# Mutating a minibinder against the FAD assembly factor SdhE

A glutamate stood out from the site on SdhE, an FAD assembly factor from Methylococcaceae: it placed a negative charge among the nonpolar side chains of valine, leucine and isoleucine. A helical minibinder of 69 residues lay across this mixed surface. All structures and outcomes described here were computed predictions, untested by experiment.

Target sequence: MRSFEKLKWRCRRGVVELDILLLHYLETHYLPADQDERNRFAGLLEWEDDELLAVLVGGKKPVVSGFAALIGKIRNVTALS

Starting binder: SNFIEKESKKIVKLARKKVKKAKSSEQVMEILELLAILRALIKMSSKKTSKKYQKKKEKIAARLKKVIQ

Modelled complex:
């Protein structure tokens, strides 16, 4: 079974701000990431949408500090030009 | 409700302008922050206003997706 495809489905939350960031991370950083980072990302997807918006979009520091590095990587999207 | 729609209109106008010129991660994040504010305003809106601004939000997001690598 393809855990990547299962995670991809879970990244599509129906909140476009989240979908953009989560899918970008999944497509660009997830596969090269080590297992600890991959596990943290899967865990992050269990969070409620409003909490995800606060830390991923709003810049709030995560309550669990172990997510801070991952959140920073997810926020660091790259424009084409 | 008049206040909410006026603020929603301001956010849409600003986000559209920024998406046309977005070139960096910081600029992309500024647009996403505006879309999150718009989401909050939409949730406080009448059903008719919510439908109108949700469509505008989705169009802005579609343009933003084309900017991201």
């Amino acid at each position: 079974m393809r855990s990547f495809e299962k995670l991809k489905w879970r990244c599509r939350r129906g909140v476009v701000e989240l979908d953009i960031l989560l899918l970008h991370y999944l497509e660009t950083h997830y596969l090269p990431a080590d297992q600890d980072e991959r596990n943290r990302f899967a865990g992050l997807l269990e969070w409620e949408d409003d909490e995800l918006l606060a830390v991923l979009v709003g810049g709030k520091k995560p309550v669990v500090s172990g997510f801070a590095a991952l959140i920073g990587k997810i926020r660091n999207v790259t424009a084409l030009s | 409700s008049n206040f909410i729609e006026k603020e929603s209109k301001k956010i849409v106008k600003l986000a559209r302008k920024k998406v046309k010129k977005a070139k960096s991660s910081e600029q992309v994040m500024e647009i996403l922050e505006l879309l999150a504010i718009l989401r909050a305003l939409i949730k406080m809106s009448s059903k008719k206003t919510s439908k109108k601004y949700q469509k505008k939000k989705e169009k802005i997001a579609a343009r933003l997706k084309k900017v991201i690598q």

The binder's second and third helices met that glutamate, target Glu17, and reached a target loop containing Asn76, Val77 and Thr78. Every mutant was made from, and compared with, the best binder so far, called the baseline.

## Leucine 32 to lysine and leucine 35 to lysine

Both leucines sat in the binder's second helix against target Glu17, and Leu32 also touched target Ile20 and Leu21. Predicted binding by the double lysine mutant trailed far behind that of the baseline. No reliable placement emerged. Although lysine can pair with glutamate, burying charge beside the nonpolar residues probably cost too much.

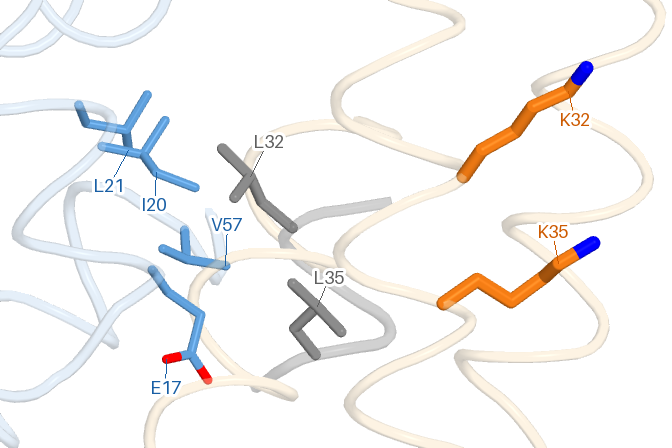
Leucines 32 and 35 to lysine, overlaid on the earlier pose, with old side chains gray, new ones orange, and target Glu17, Ile20, Leu21 and Val57 blue. Here and below, any dashes link polar atoms that lie close in one sampled model; a bond that most other predictions lack is treated as absent in the text.

## Alanine 36 to valine

Binder Ala36, in the second helix, made a backbone hydrogen bond to target Glu17. With valine there, the binder was expected to bind more avidly, and this mutant became the baseline. Val36 rested against target Glu17 and Val57, while binder Leu32 lost touch with target Ile20. The added methyl groups likely filled space that alanine had left empty.

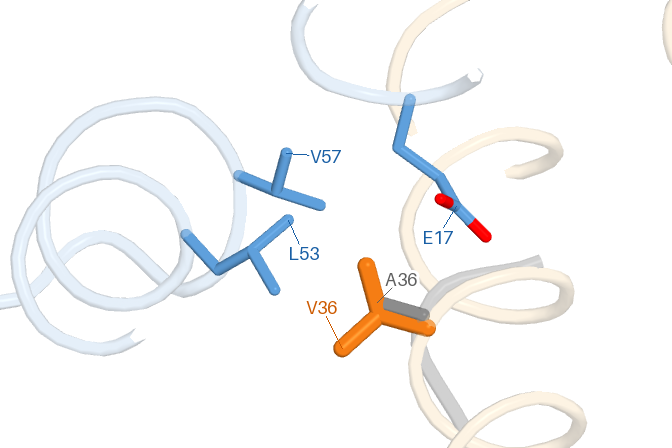
Alanine 36 to valine, with target Glu17, Leu53 and Val57.

## Leucine 35 to isoleucine and arginine 39 to proline

In the same helix, Leu35 touched target Glu17, while Arg39 formed a salt bridge with target Asp50 and lay against Leu53. Introducing isoleucine and proline gave much looser modelled binding. The binder's position became uncertain. Proline may have disrupted the helix, although its effect could not be separated from that of isoleucine.

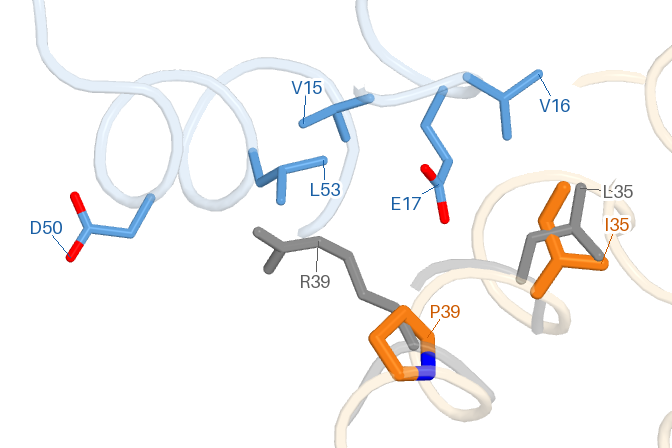
Leucine 35 to isoleucine and arginine 39 to proline, with target Glu17, Asp50 and Leu53.

## Serine 25 to tyrosine

Early in the second helix, binder Ser25 hydrogen-bonded to target Asn76 and the backbone of Arg75 and Val77. Relative to the baseline, tyrosine made the predicted interaction far weaker. Tyr25 merely leaned on target Val77, and binder Met29 parted from target Leu21. The ring was probably too bulky to reproduce serine's close hydrogen bonding.

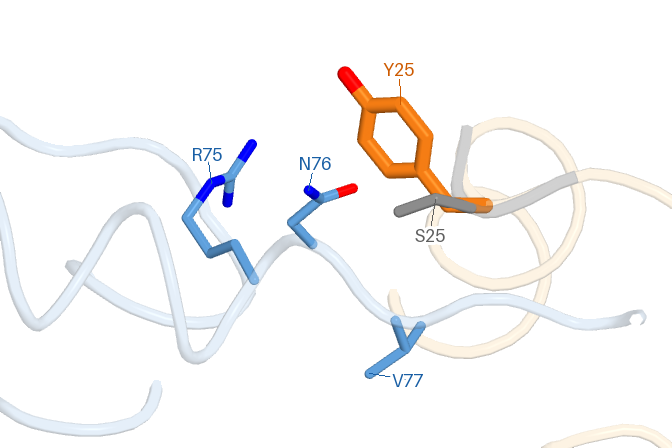
Serine 25 to tyrosine, with target Arg75, Asn76 and Val77.

## Serine 25 to methionine and arginine 39 to phenylalanine

Nonpolar residues replaced binder Ser25, which bonded to the target loop, and Arg39, which paired with target Asp50. What followed was a severe impairment of computed binding. No dependable complex appeared, perhaps because neither new side chain could supply the polar bonds of its predecessor.

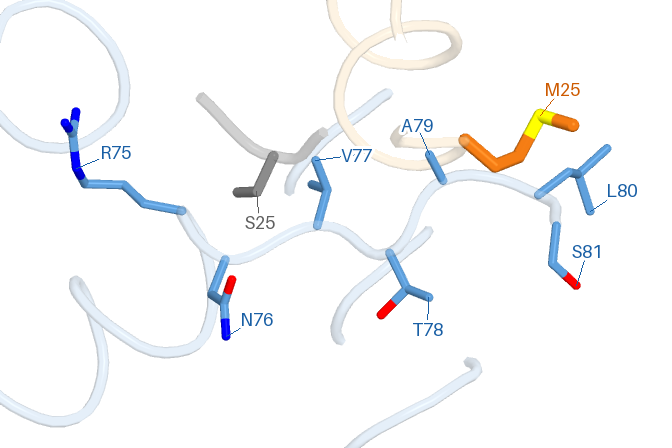
Serine 25 to methionine, overlaid on the earlier pose, with target Arg75 through Ser81.

## Leucine 35 to proline

Binder Leu35 met target Glu17 from the middle of the second helix. The proline mutant was predicted to lose much of its affinity, and it could not be placed with confidence. Proline lacks the amide hydrogen that helical bonding requires, so it likely distorted the main binding helix.

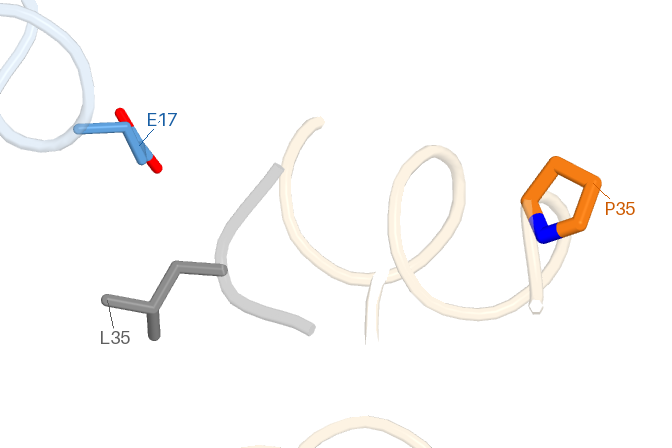
Leucine 35 to proline, overlaid on the earlier pose, with target Glu17.

## Lysine 21 to valine and methionine 29 to isoleucine

Binder Lys21, in the first helix, had no lasting target contact, whereas Met29, in the second, touched target Leu21 and Arg75. Predicted binding by this mutant surpassed that of the baseline, and both mutations were kept. Val21 stayed out of contact, Ile29 retained methionine's partners, and binder Leu32 reached target Val57. The less flexible isoleucine may have settled the packing, but either mutation could have contributed.

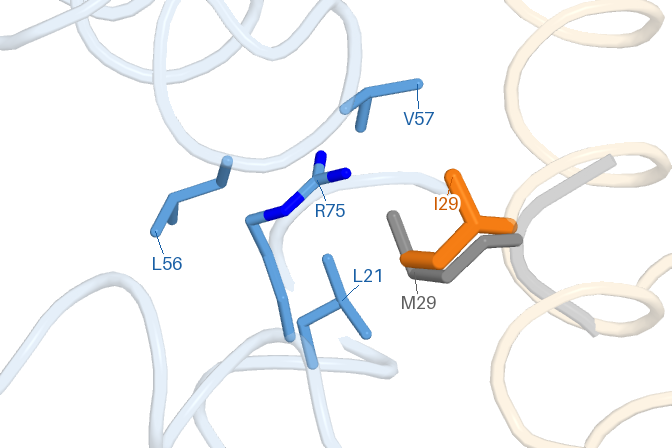
Methionine 29 to isoleucine, with target Leu21, Leu56, Val57 and Arg75.

## Valine 36 to alanine and leucine 38 to methionine

Binder Val36 lay against target Glu17 and Val57, while Leu38, on the same helix, had no regular target partner. With alanine and methionine in their places, the binder was expected to bind far less avidly. Its placement was unreliable. Losing valine's packing plausibly hurt, but alanine had allowed a defined complex in the starting binder, so methionine may have shared the blame.

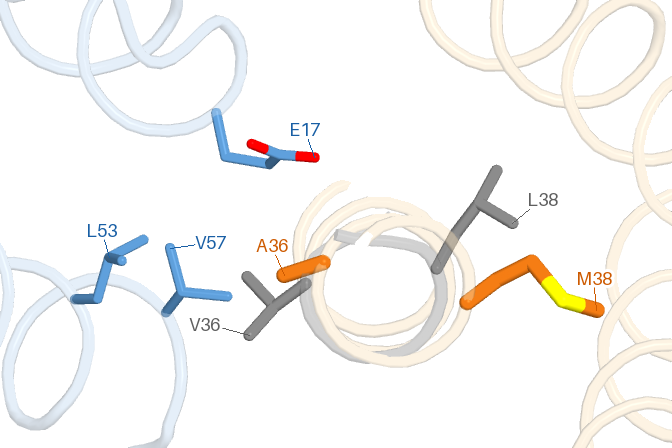
Valine 36 to alanine and leucine 38 to methionine, with target Glu17, Leu53 and Val57.

## Leucine 32 to valine and glutamate 33 to histidine

Binder Leu32 touched target Glu17, Leu21 and Val57, and its neighbor Glu33 also met Val57. Introducing valine and histidine gave much looser predicted binding. Both still touched target Val57, but Val32 no longer reached Leu21. Despite new contacts elsewhere, binder Ser25 and Arg39 lost their bonds to target Asn76 and Asp50, respectively. Valine may have been too short, though histidine was not tested alone.

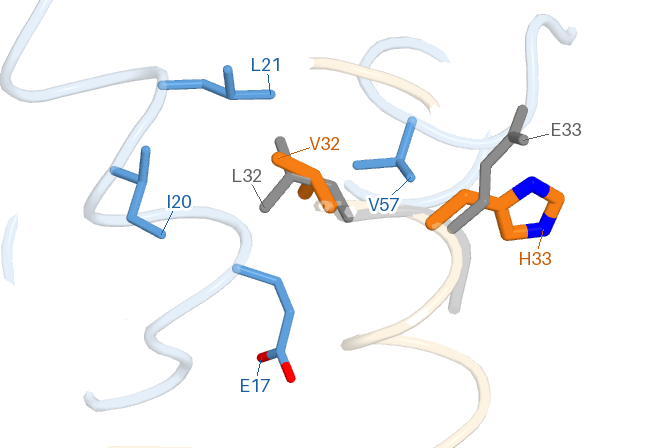
Leucine 32 to valine and glutamate 33 to histidine, with target Glu17, Ile20, Leu21 and Val57.

## Lysine 57 to tyrosine

From the third helix, binder Lys57 formed a salt bridge with target Glu17. Relative to the baseline, tyrosine made the modelled interaction neither stronger nor weaker, and it was not kept. Tyr57 hydrogen-bonded to the same glutamate, while other contacts came and went. A neutral donor could apparently stand in for the charge.

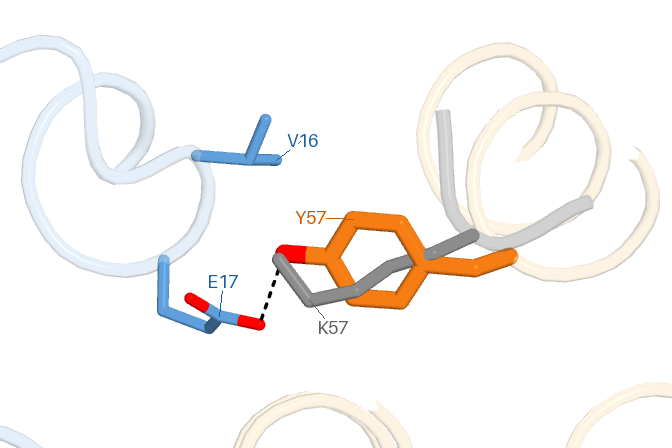
Lysine 57 to tyrosine, with target Val16 and Glu17.

## Valine 12 to alanine and glutamate 33 to glutamine

The binder was changed at Val12, a first-helix residue without a consistent target contact, and at Glu33, which rested on target Val57. What followed was enhanced predicted binding, and both mutations entered the baseline. Ala12 remained out of contact, while Gln33 kept the packing and added a hydrogen bond to the backbone of target Val57. Binder Arg39 lost its bridge to target Asp50 and met Val15. Unlike charged glutamate, glutamine can donate a hydrogen bond to a backbone carbonyl, a plausible explanation that the paired mutations left unproven.

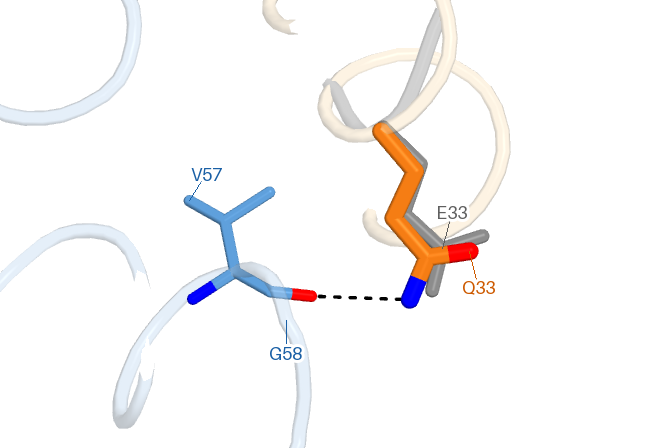
Glutamate 33 to glutamine, with target Val57 and Gly58.

## Serine 24 to threonine

Ser24, in a binder loop, only grazed target Thr78. The threonine mutant was predicted to keep about the same affinity and was not adopted. Thr24 made the same faint contact, so its extra methyl group seemingly found little to do.

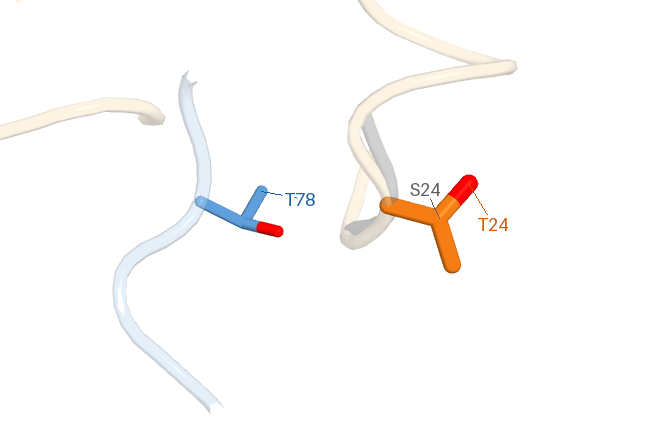
Serine 24 to threonine, with target Thr78.

## Arginine 63 to lysine

Binder Arg63, in the third helix, had no persistent target partner. Computed binding by the lysine mutant resembled that of the baseline, which was retained. Lys63 also lacked a partner, although contacts with the target loop shifted. Conserving the charge outside the interface probably changed little.

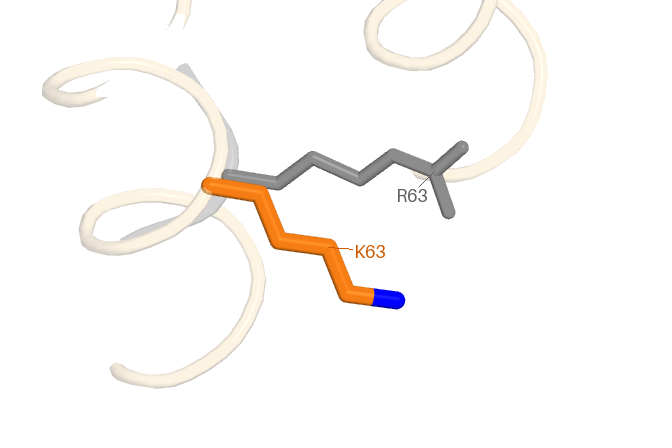
Arginine 63 to lysine, with no target residue near enough to draw.

## Lysine 57 to tyrosine, revisited

Binder Lys57 still paired with target Glu17 in the baseline carrying Ala12 and Gln33. With tyrosine, the binder was expected to bind much as before, and lysine stayed. Tyr57 hydrogen-bonded to Glu17 and touched target Val16, which binder Ala61 no longer reached. New backbone bonds to target Ala79 and Ser81 brought no net benefit, suggesting that gains and losses balanced.

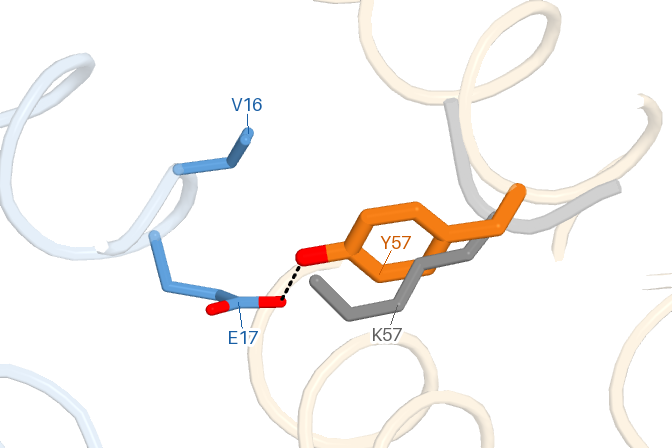
Lysine 57 to tyrosine in the later baseline, with target Val16 and Glu17.

## Leucine 32 to phenylalanine and lysine 57 to leucine

Binder Leu32 sat among target Glu17, Leu21 and Val57, while binder Lys57 countered the glutamate's charge. Introducing phenylalanine and leucine gave far looser modelled binding. Phe32 kept leucine's partners and added target Ile20, but Leu57 only brushed target Val16, and binder Arg39 now paired with Glu17. Crowding by the ring, loss of the polar group at position 57, or both may have outweighed the new contacts.

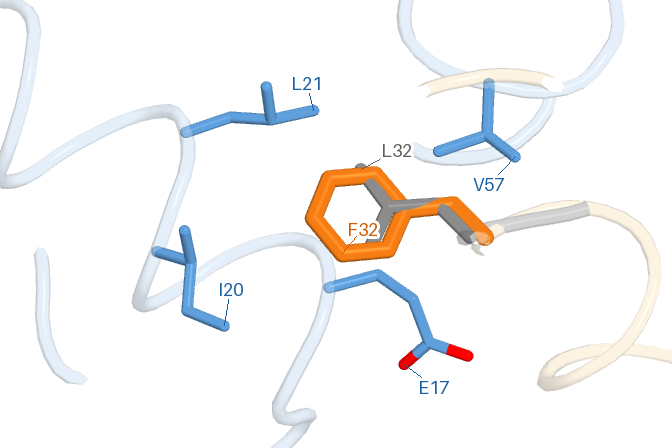
Leucine 32 to phenylalanine, with target Glu17, Ile20, Leu21 and Val57.

## Serine 45 to alanine

Ser45 lay in the loop between the binder's second and third helices, without a stable target contact. Relative to the baseline, alanine made the predicted interaction much weaker. Ala45 made no contact either, yet the binder shifted: Arg39 replaced Lys57 as the partner of target Glu17, and contacts with target Val15 and Val16 were lost. Local contacts did not explain this, but serine may have helped the loop align the helices.

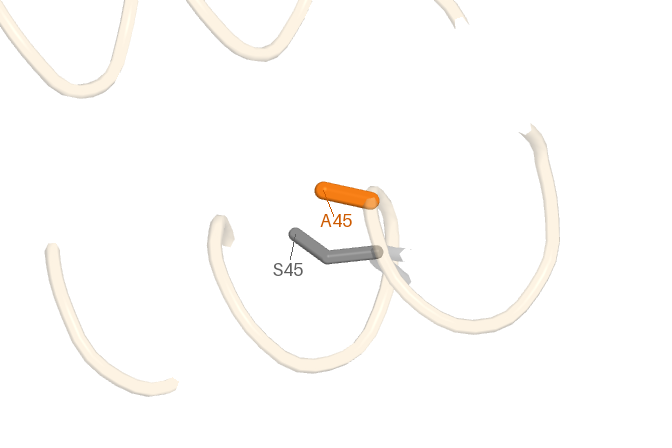
Serine 45 to alanine, with no target residue near enough to draw.

## Isoleucine 29 to methionine and glutamine 33 to glutamate

Binder Ile29, against target Leu21 and Arg75, and Gln33, bonded to target Val57, were returned to their starting identities. What followed was impaired predicted binding, so the baseline stood. Met29 kept the same partners, but Glu33 lacked the hydrogen bond and binder Leu32 left target Val57, although binder Arg39 regained target Asp50 and Leu53. Because binder Ala12 and Val21 remained, the result suggested that Ile29, Gln33 or both had contributed to the earlier gains.

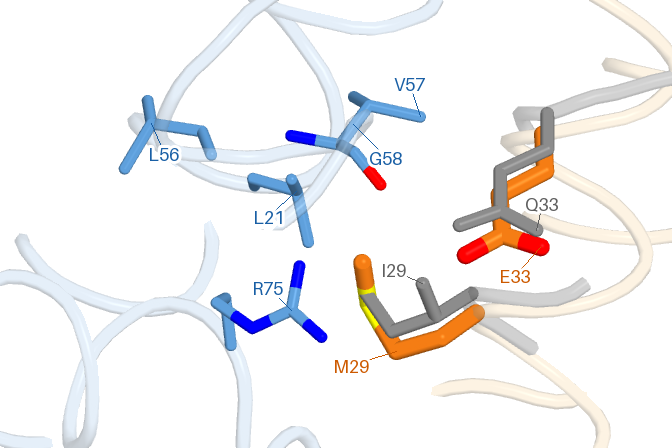
Isoleucine 29 to methionine and glutamine 33 to glutamate, with target Leu21, Val57 and Arg75.

## The final binder and what the target favored

The best design combined valine 12 to alanine, lysine 21 to valine, methionine 29 to isoleucine, glutamate 33 to glutamine and alanine 36 to valine. Its predicted binding far exceeded that of the starting binder, and its interface was modelled with confidence.

Final binder: SNFIEKESKKIAKLARKKVKVAKSSEQVIEILQLLVILRALIKMSSKKTSKKYQKKKEKIAARLKKVIQ

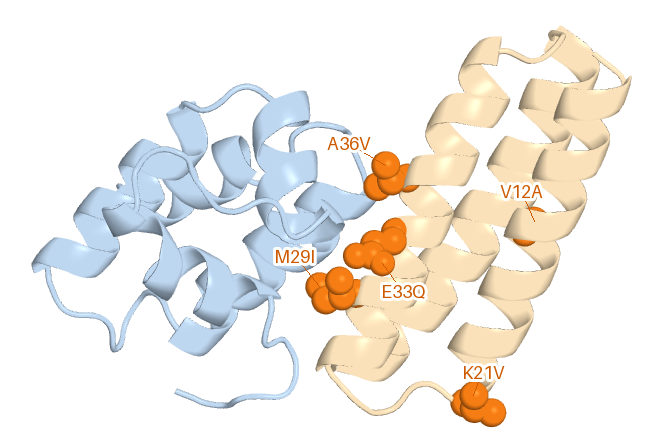
The final complex, with the target pale blue, the binder pale orange and the mutated side chains as orange spheres.

The predictions favored an intact second helix carrying medium-sized aliphatic side chains, with Ile29, Leu32, Leu35 and Val36 covering target Glu17, Leu21 and Val57. Around them, they favored well-placed polar groups on the binder: a small serine at 25 for the target loop, probably glutamine at 33 for the backbone of target Val57, and lysine or tyrosine at 57 for target Glu17. The salt bridge to target Asp50 appeared dispensable.

The predictions disfavored proline in the binding helix, bulk at binder position 25 and a pair of lysines at 32 and 35. Smaller or larger residues at 32 also fared poorly, though they were tested only alongside other mutations. Finally, they favored keeping binder Ser45, even though it lay outside the interface.